# Mutating a minibinder against a STAS/SEC14 domain-containing protein

The target is a STAS/SEC14 domain-containing protein, possibly a single domain of it, from a Candidatus Thermofonsia Clade 1 bacterium: MPIHIEWYDPENNIVLSTFIGDTELAEIEEALTTYIGFLEKSERMVHFMADMRQLGKAKGFAFSEIKLLQQFLKHPRMGYTVMIGRQPGVHFVLKVLSQLFNLRYATFGDVEEGARYLREVIRIHGL

The starting design is an 88-residue minibinder: NKSLKKIKKKAKKVNSKHKEEAEFVIDFYDFVHEFHEEEIKEARKKKKKAKKKGGKSEDLEDVEKEIKKKFEKVLKIFEEMLEKLANQ

Backbone model:
């Protein structure tokens, strides 16, 4: 249960995932599948916040993760992304993924700052 | 390949206090490199299909070039991370 995923603001199609502790490969794959489910069920863009302030260590990498990650990040209804937390290892991974997948993300210190950012960007661009 | 050898050589220069971080960087590089190889294979497959349909594939010739340019930027990110670890 280290990854909890829920609607944060259903009216604006904002999903929050909260990472607590170490994660196994299967938990990451389940999370990516859940993200894709939100995207498939929605008729509008879906926006994501990832709260990584309590994230522990991930236990390795698998090719199946990259396939799911690609399906998620390149989904036509994939909207804006916000990361909560400032862990240096996370930023390195996100910098690489940004180059690979054209991932647009912003980083904030808490969920409410991230949510304000998302609501403003959604309002300006009509997504 | 030559990029993998370069990354692994830089990782070996990282001192023991950063060994776990260097191992993470190598594992992540291997993951990213496998993705890159699949992207190249897919680009070549699409180009081959376009030629069989008798269409002009000039736009598809640039796809592989762009994938390689993107990966060069990724390699610099890995090199910068390893340099940072080596200098701490």
């Amino acid at each position: 249960m280290p990854i909890h995923i829920e609607w944060y603001d259903p009216e604006n199609n904002i999903v929050l995932s909260t990472f607590i502790g170490d994660t196994e490969l299967a938990e990451i794959e389940e999370a990516l599948t859940t993200y894709i489910g939100f995207l498939e069920k929605s008729e509008r863009m879906v926006h994501f916040m990832a709260d990584m302030r309590q994230l522990g260590k991930a236990k390795g990498f698998a090719f199946s993760e990259i396939k799911l990650l690609q399906q998620f990040l390149k989904h036509p209804r994939m909207g804006y992304t916000v990361m909560i937390g400032r862990q240096p290892g996370v930023h390195f991974v996100l910098k690489v993924l940004s180059q690979l997948f054209n991932l647009r993300y912003a980083t904030f210190g808490d969920v409410e700052e991230g949510a304000r950012y998302l609501r403003e960007v959604i309002r300006i661009h009509g997504l | 390949n030559k990029s993998l050898k370069k990354i692994k050589k830089k990782a070996k220069k990282v001192n023991s206090k950063h060994k776990e971080e260097a191992e993470f960087v190598i594992d992540f590089y291997d993951f990213v490199h496998e993705f890159h190889e699949e992207e190249i294979k897919e680009a070549r497959k699409k180009k081959k299909k376009a030629k069989k349909k008798g269409g002009k594939s000039e736009d598809l010739e640039d796809v592989e070039k762009e994938i390689k340019k993107k990966f060069e930027k990724v390699l610099k990110i890995f090199e910068e991370m390893l340099e940072k670890l080596a200098n701490q």

The site is largely hydrophobic, formed by the target's Phe61, Phe63 and Ile66 and a helical stretch carrying Phe92, Val93, Val96, Leu100 and Phe101. The binder covers it with helices 2 and 3. All structures here are computer models, and all binding effects are predicted from them rather than measured. Each mutant is built on, and compared with, the incumbent, the best design so far.

## Mutant 1

Val25Trp + Phe31Met + Val32Phe + Phe78Ile is predicted to destabilize the complex severely. No reliable binding geometry emerges, so the starting design stays. Its Val25 and Val32 lie against the target's Phe92 and Leu100, where large rings may not fit. The other mutations remove aromatic contacts with the target's Phe61 and Phe92.

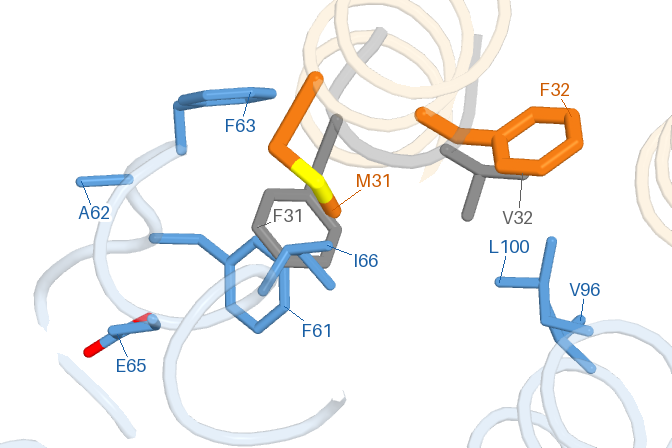
Phe31Met and Val32Phe near target Phe61, Ile66 and Leu100, with old side chains gray, new ones orange and target residues blue. The close-ups each come from a single predicted structure, whose polar contacts are dashed; a bond that most other predictions lack is treated as absent in the text.

## Mutant 2

With Glu20Ile + Glu34Pro + Phe35Tyr, the modelled interface is essentially unchanged, and the incumbent stays. Ile20 gives up a salt bridge to the target's Lys57, while Pro34 still touches its Phe63. Tyr35 keeps the ring's contacts with target Gln70, Leu100 and Phe101 and adds Ile66. The salt bridge may be dispensable, or a gain may offset its loss.

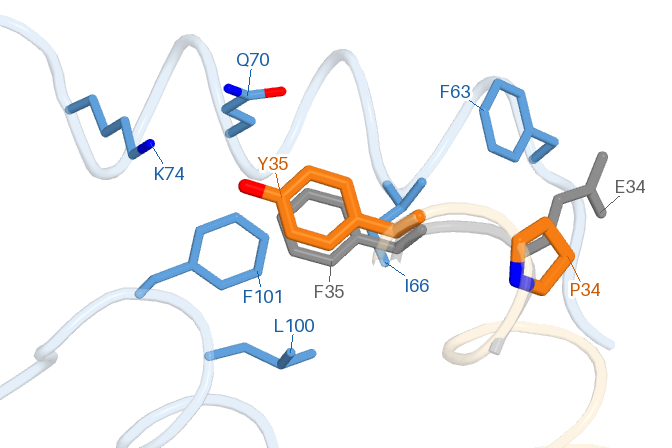
Phe35Tyr and Glu34Pro near target Phe63, Ile66, Gln70 and Phe101.

## Mutant 3

The modelled interface deteriorates sharply with Phe35Tyr + Glu38Leu + Phe78Trp + Met81Leu, which is discarded. Tyr35 sits as in mutant 2, Leu38 grazes the target's Ile66, and Leu81 still meets its Phe92. Both Trp78 and the binder's Ile77 lose target Val96, suggesting that the larger ring disturbs helix 3.

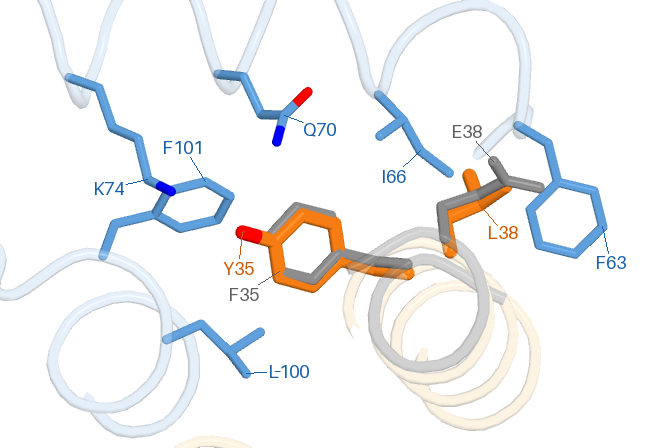
Phe35Tyr and Glu38Leu near target Phe63, Ile66 and Gln70.

## Mutant 4

Glu20Asp + Lys73His + Val74Leu + Phe78Leu is predicted to destabilize the complex greatly and is dropped. The model cannot place it with confidence. In the incumbent, Lys73, Val74 and Phe78 line the target helix from Phe92 to Leu100, so reshaping them together may spoil the fit. The shorter Asp20 may also fall short of target Lys57.

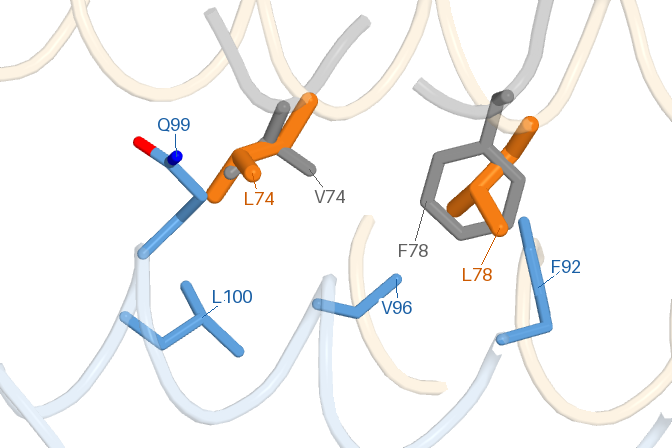
Val74Leu and Phe78Leu near target Phe92, Val96, Gln99 and Leu100.

## Mutant 5

Under Phe24His + Val32Phe + Val74Gln + Ile77Arg, the modelled interface deteriorates drastically, leaving no dependable pose and nothing to keep. The binder's Phe24, Val74 and Ile77 had covered target Phe92, Val96 and Leu100 between them. Polar replacements probably pay to shed water there without finding hydrogen-bond partners.

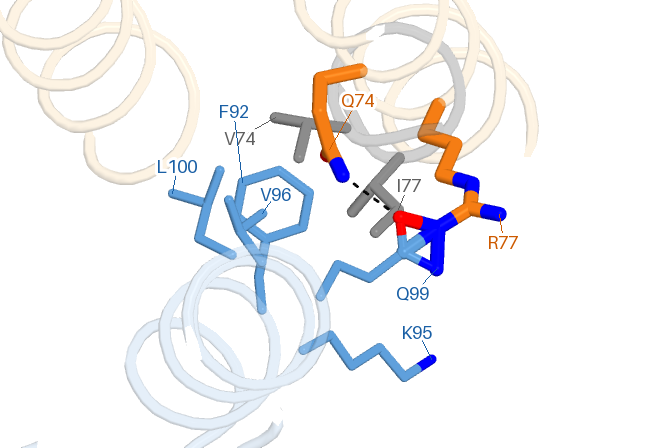
Ile77Arg and Val74Gln near target Phe92, Lys95, Val96 and Leu100.

## Mutant 6

Glu20Met + Phe24His + Phe78Ile + Glu80Tyr is predicted to destabilize the complex heavily and is set aside. It removes the salt bridges to target Lys57 and Lys95 and replaces phenylalanines that flank target Phe92. Without a trustworthy pose, the electrostatic and packing losses cannot be separated.

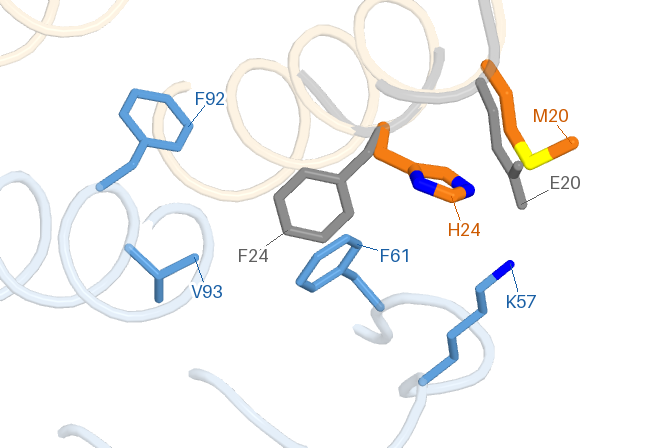
Phe24His and Glu20Met, laid onto the earlier design's pose, near target Lys57, Phe61, Phe92 and Val93.

## Mutant 7

For Phe28Tyr + Val32Tyr + Lys70Arg, the modelled interface deteriorates badly, and the incumbent holds. The binder's Phe28 is surrounded by target Phe61, Phe92, Val93 and Val96, an unlikely home for a hydroxyl. Tyr32 adds bulk beside target Leu100, whose backbone the binder's Lys70 had hydrogen-bonded. The mutant's placement is too uncertain to confirm a cause.

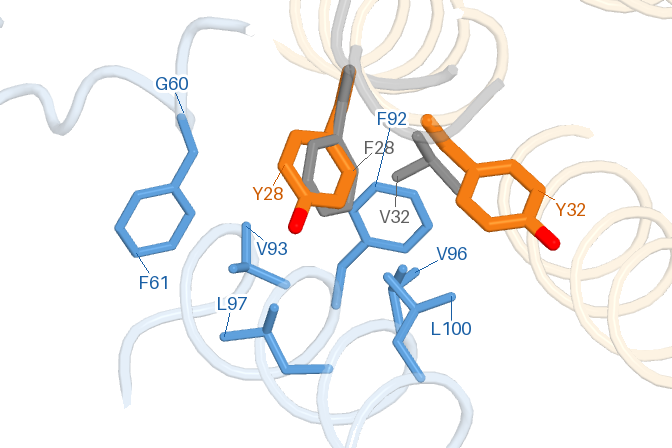
Phe28Tyr and Val32Tyr near target Phe61, Val93, Val96 and Leu100.

## Mutant 8

A large destabilization of the complex is predicted for Phe28Tyr + Val32Phe + Lys70Gln + Phe78Leu, which finds no convincing pose and is rejected. It repeats the hydroxyl at binder position 28 and a ring at 32, and takes away Phe78's ring beside target Phe92 and Val96. Every mutant so far with an aromatic residue at 32 fares poorly, consistent with crowding.

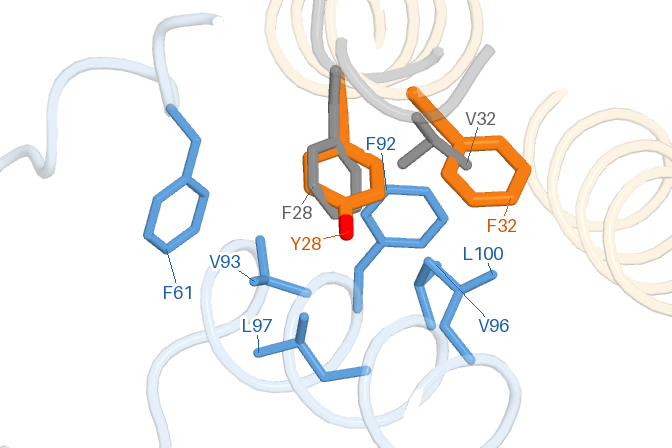
Phe28Tyr and Val32Phe near target Phe92, Val96, Leu97 and Leu100.

## Mutant 9

Phe35Tyr + Lys70Glu + Phe78Met is predicted to destabilize the complex strongly, giving no credible pose, and is not kept. Tyr35 is tolerated in mutant 2, so suspicion falls on the others. Glu70 cannot donate the hydrogen bond that lysine made to the target's Leu100 backbone, and flexible Met78 offers no flat face to target Phe92.

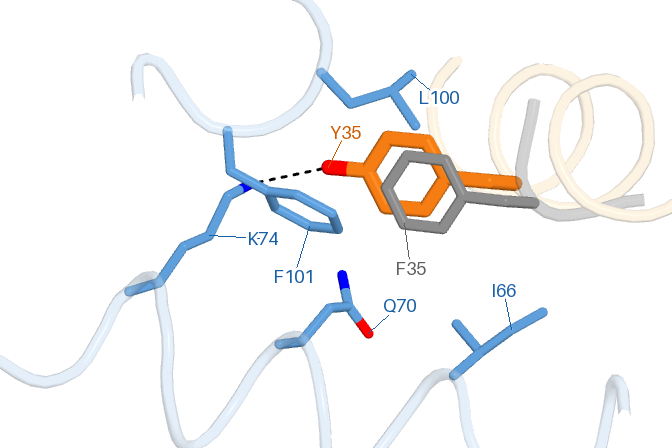
Phe35Tyr near target Ile66, Gln70, Leu100 and Phe101.

## Mutant 10

With Glu34Gln + Glu39Tyr + Met81Tyr, the modelled interface improves, and this mutant becomes the incumbent. Met81 touched only the target's Phe92, whereas Tyr81 also covers Pro88 and Gly89, which offer a ring a close approach. Tyr39 brushes target Leu100 and Phe101, and Gln34 lets go of target Phe63. The binder's Lys70 moves its hydrogen bond from Leu100 to Asn102. Tyr81's wider coverage is a plausible source of the gain, but is not isolated.

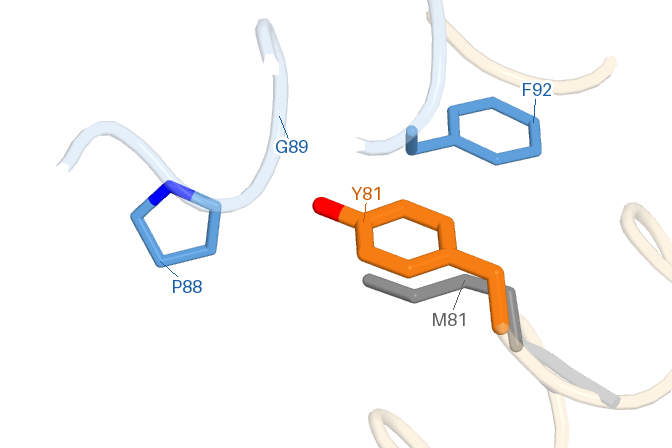
Met81Tyr near target Pro88, Gly89 and Phe92.

## Mutant 11

Asp27Thr + Glu38Met + Tyr81Phe is predicted to destabilize the complex, so the incumbent remains. Its Asp27 lies against target Ala62 and Phe63 and hydrogen-bonds to the Phe63 backbone, all of which Thr27 loses. Phe81 keeps target Phe92 but not Pro88 or Gly89. Met38's new contact with target Ile66 apparently cannot compensate.

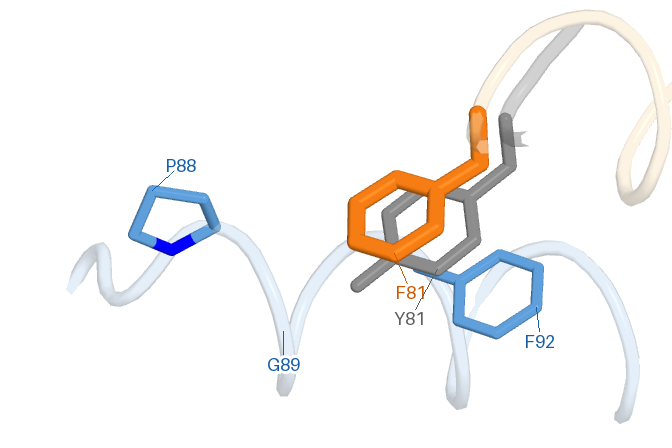
Tyr81Phe near target Pro88, Gly89 and Phe92.

## Mutant 12

The modelled interface deteriorates with Phe31Lys + Phe35Trp + Lys70Asp + Val74Leu, and none is retained. Lys31 hydrogen-bonds to the target's Phe61 backbone but abandons its Leu69 and Gln70. Trp35 adds a hydrogen bond to target Gln70, Asp70 loses the one to target Asn102, and Leu74 keeps valine's partners. Packing on target Val96 and Leu97 thins, which may outweigh the new polar contacts.

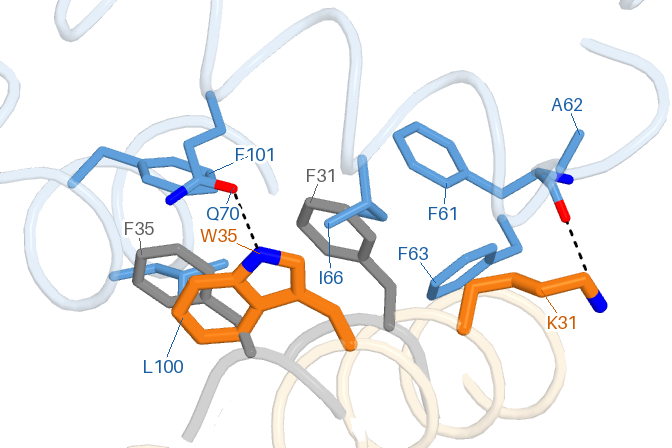
Phe35Trp and Phe31Lys near target Phe61, Phe63, Gln70 and Phe101.

## Mutant 13

Phe24Tyr + Phe31His + Ile77Met + Phe78Arg is predicted to destabilize the complex profoundly and is abandoned. No binding mode is well supported. The phenylalanines it replaces cover target Phe63, Leu69, Phe92 and Val96, so added polarity is a likely problem, especially a charge at binder position 78.

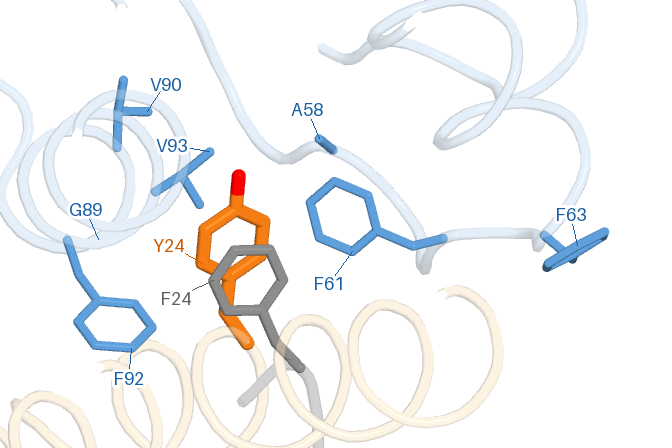
Phe24Tyr near target Phe61, Phe63, Phe92 and Val93.

## Mutant 14

With Phe24Trp + Val25Phe + Asp27Glu + Phe78Tyr, the modelled interface deteriorates steeply, and the incumbent stands. The binder shifts: Trp24 leaves target Phe63 and Phe92 for Lys57, Ala58 and Phe61, while Phe25 reaches Gly89. Glu27 loses the backbone hydrogen bond to target Phe63, though Tyr78 keeps its contacts. The added bulk may push helix 2 out of place.

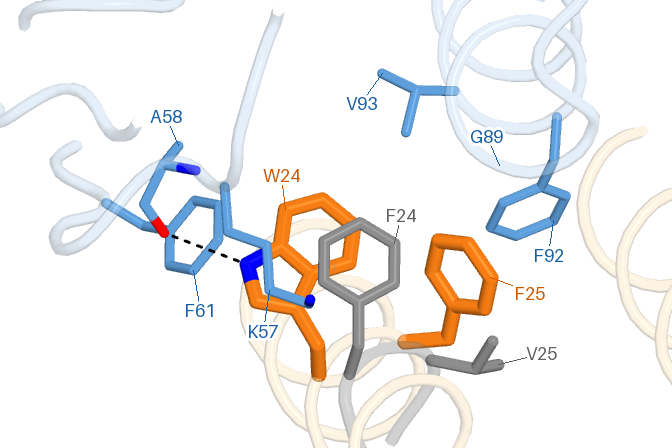
Phe24Trp and Val25Phe near target Lys57, Phe61, Gly89 and Phe92, with the old binder laid onto the new pose.

## Mutant 15

Phe28Ile + Phe31Pro + Glu38Lys + Tyr81Leu is predicted to destabilize the complex severely, with no settled pose, and goes no further. The binder's Phe28 spans target Phe63, Phe92, Val93, Val96 and Leu97, probably too wide a patch for isoleucine. Pro31 may kink helix 2, and Leu81 removes the ring beside target Pro88 and Gly89.

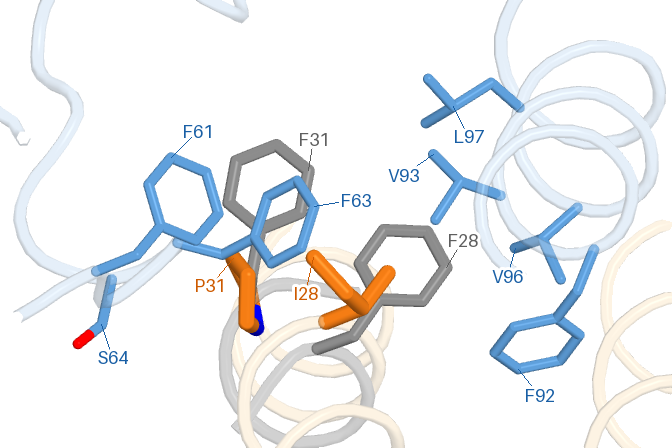
Phe28Ile and Phe31Pro, laid onto the earlier design's pose, near target Phe63, Phe92, Val96 and Leu97.

## Mutant 16

Val32Ser + Phe35Tyr + Lys70Arg + Lys73Asn is predicted to stabilize the complex and takes over as incumbent. Arg70 hydrogen-bonds to the backbone of target Gln99, and Asn73 adds its own hydrogen bond to that residue. Ser32 loses target Val96 but still touches Leu100, which the binder's Phe71 now reaches too. Tyr35 keeps target Gln70, Leu100 and Phe101. The polar bonds and the smaller residue at 32 may both help. Arg70 also appears in mutant 7, so the outcome depends on the combination.

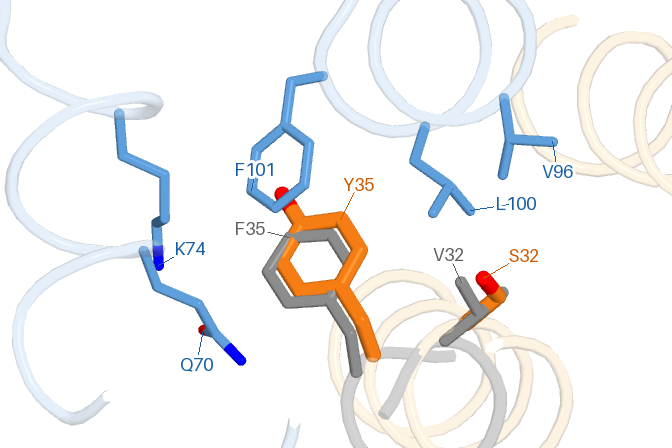
Phe35Tyr and Val32Ser near target Gln70, Val96, Leu100 and Phe101.

## Mutant 17

For Tyr39Met + Phe71Tyr + Asn73Arg + Glu80Gln, the modelled interface deteriorates, and the mutant is passed over. Tyr71 and Arg73 preserve the contacts with target Leu100 and Gln99, while Met39 and Gln80 lose only glancing ones. Farther off, the binder's Phe24 slips from target Phe63 and Phe92. The local contacts do not explain the result.

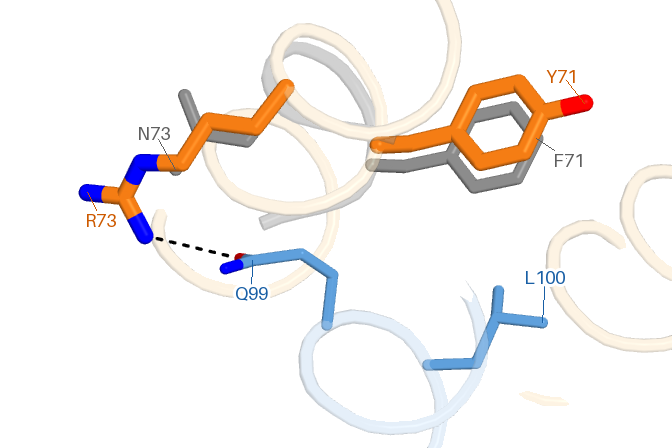
Asn73Arg and Phe71Tyr near target Gln99 and Leu100.

## Mutant 18

Phe31Tyr + Tyr35Phe + Phe78Leu is predicted to destabilize the complex greatly and is not adopted. Tyr31 trades target Leu69 and Phe101 for Ala62 and Ile66, and the binder's Asp27 loses its backbone hydrogen bond. Phe35 loses target Leu100, and Leu78 loses Val96. Since earlier incumbents carry Phe35, the other mutations are likelier causes.

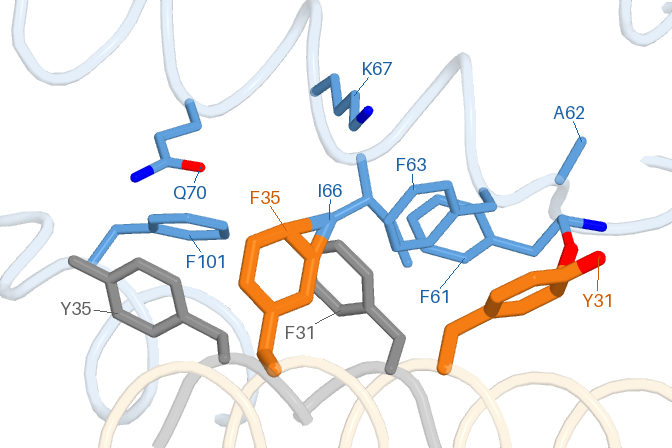
Phe31Tyr and Tyr35Phe near target Ala62, Phe63, Ile66 and Phe101.

## Mutant 19

With Asp27Phe + Phe71Tyr + Tyr81Asn, the modelled interface deteriorates, leaving the incumbent in place. Phe27 meets target Phe61 and Ile66 but cannot make aspartate's hydrogen bond, and the binder's Phe31 leaves target Phe63 and Leu69. Tyr71 only skims target Leu100, and Asn81 loses Gly89. Extra hydrophobic surface seems a poor trade for the specific polar contact.

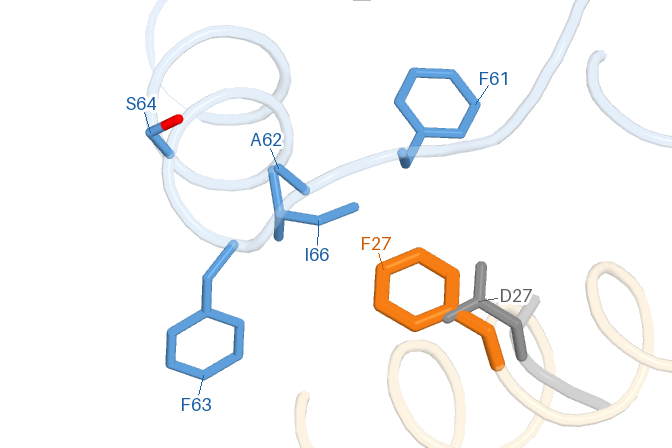
Asp27Phe near target Phe61, Ala62, Phe63 and Ile66.

## The best design

Mutant 16 is the best overall, with a confidently modelled interface that improves on the start. It carries Val32Ser + Glu34Gln + Phe35Tyr + Glu39Tyr + Lys70Arg + Lys73Asn + Met81Tyr.

Its sequence: NKSLKKIKKKAKKVNSKHKEEAEFVIDFYDFSHQYHEEYIKEARKKKKKAKKKGGKSEDLEDVEKEIKKRFENVLKIFEEYLEKLANQ

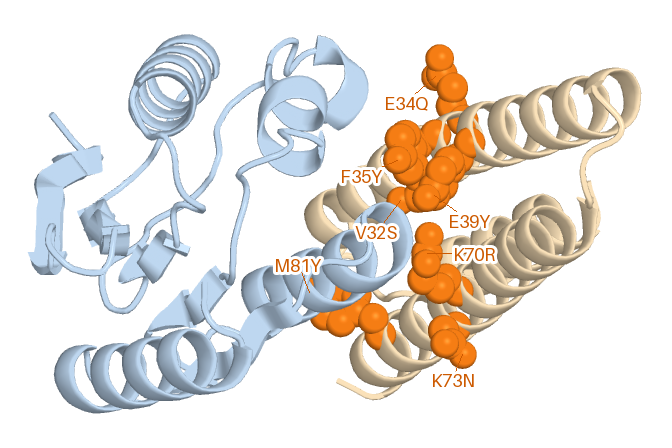
The final complex, with the target pale blue, the binder pale orange and side chains that differ from the start as orange spheres.

## What this target wants

The predictions favor a hydrophobic center made of the binder's Phe24, Phe28, Phe31 and Phe78, supported by Val74 and Ile77, against target Phe63, Leu69, Phe92, Val93 and Val96. Every mutant replacing one of these phenylalanines is predicted to bind less well, even with tyrosine. Mutations always come in groups, however, so individual roles remain inferences.

Around that center, the models favor a small residue at binder position 32 beside target Leu100, tyrosine or phenylalanine at 35 against Phe101, and tyrosine at 81 over Gly89 and Phe92. At the rim they favor Asp27 bonding to the target's Phe63 backbone, and hydrogen-bond donors such as Arg70 and Asn73 at its Gln99. They disfavor large rings at binder positions 25 and 32, acidic residues at 70, and polar or charged side chains in the hydrophobic center.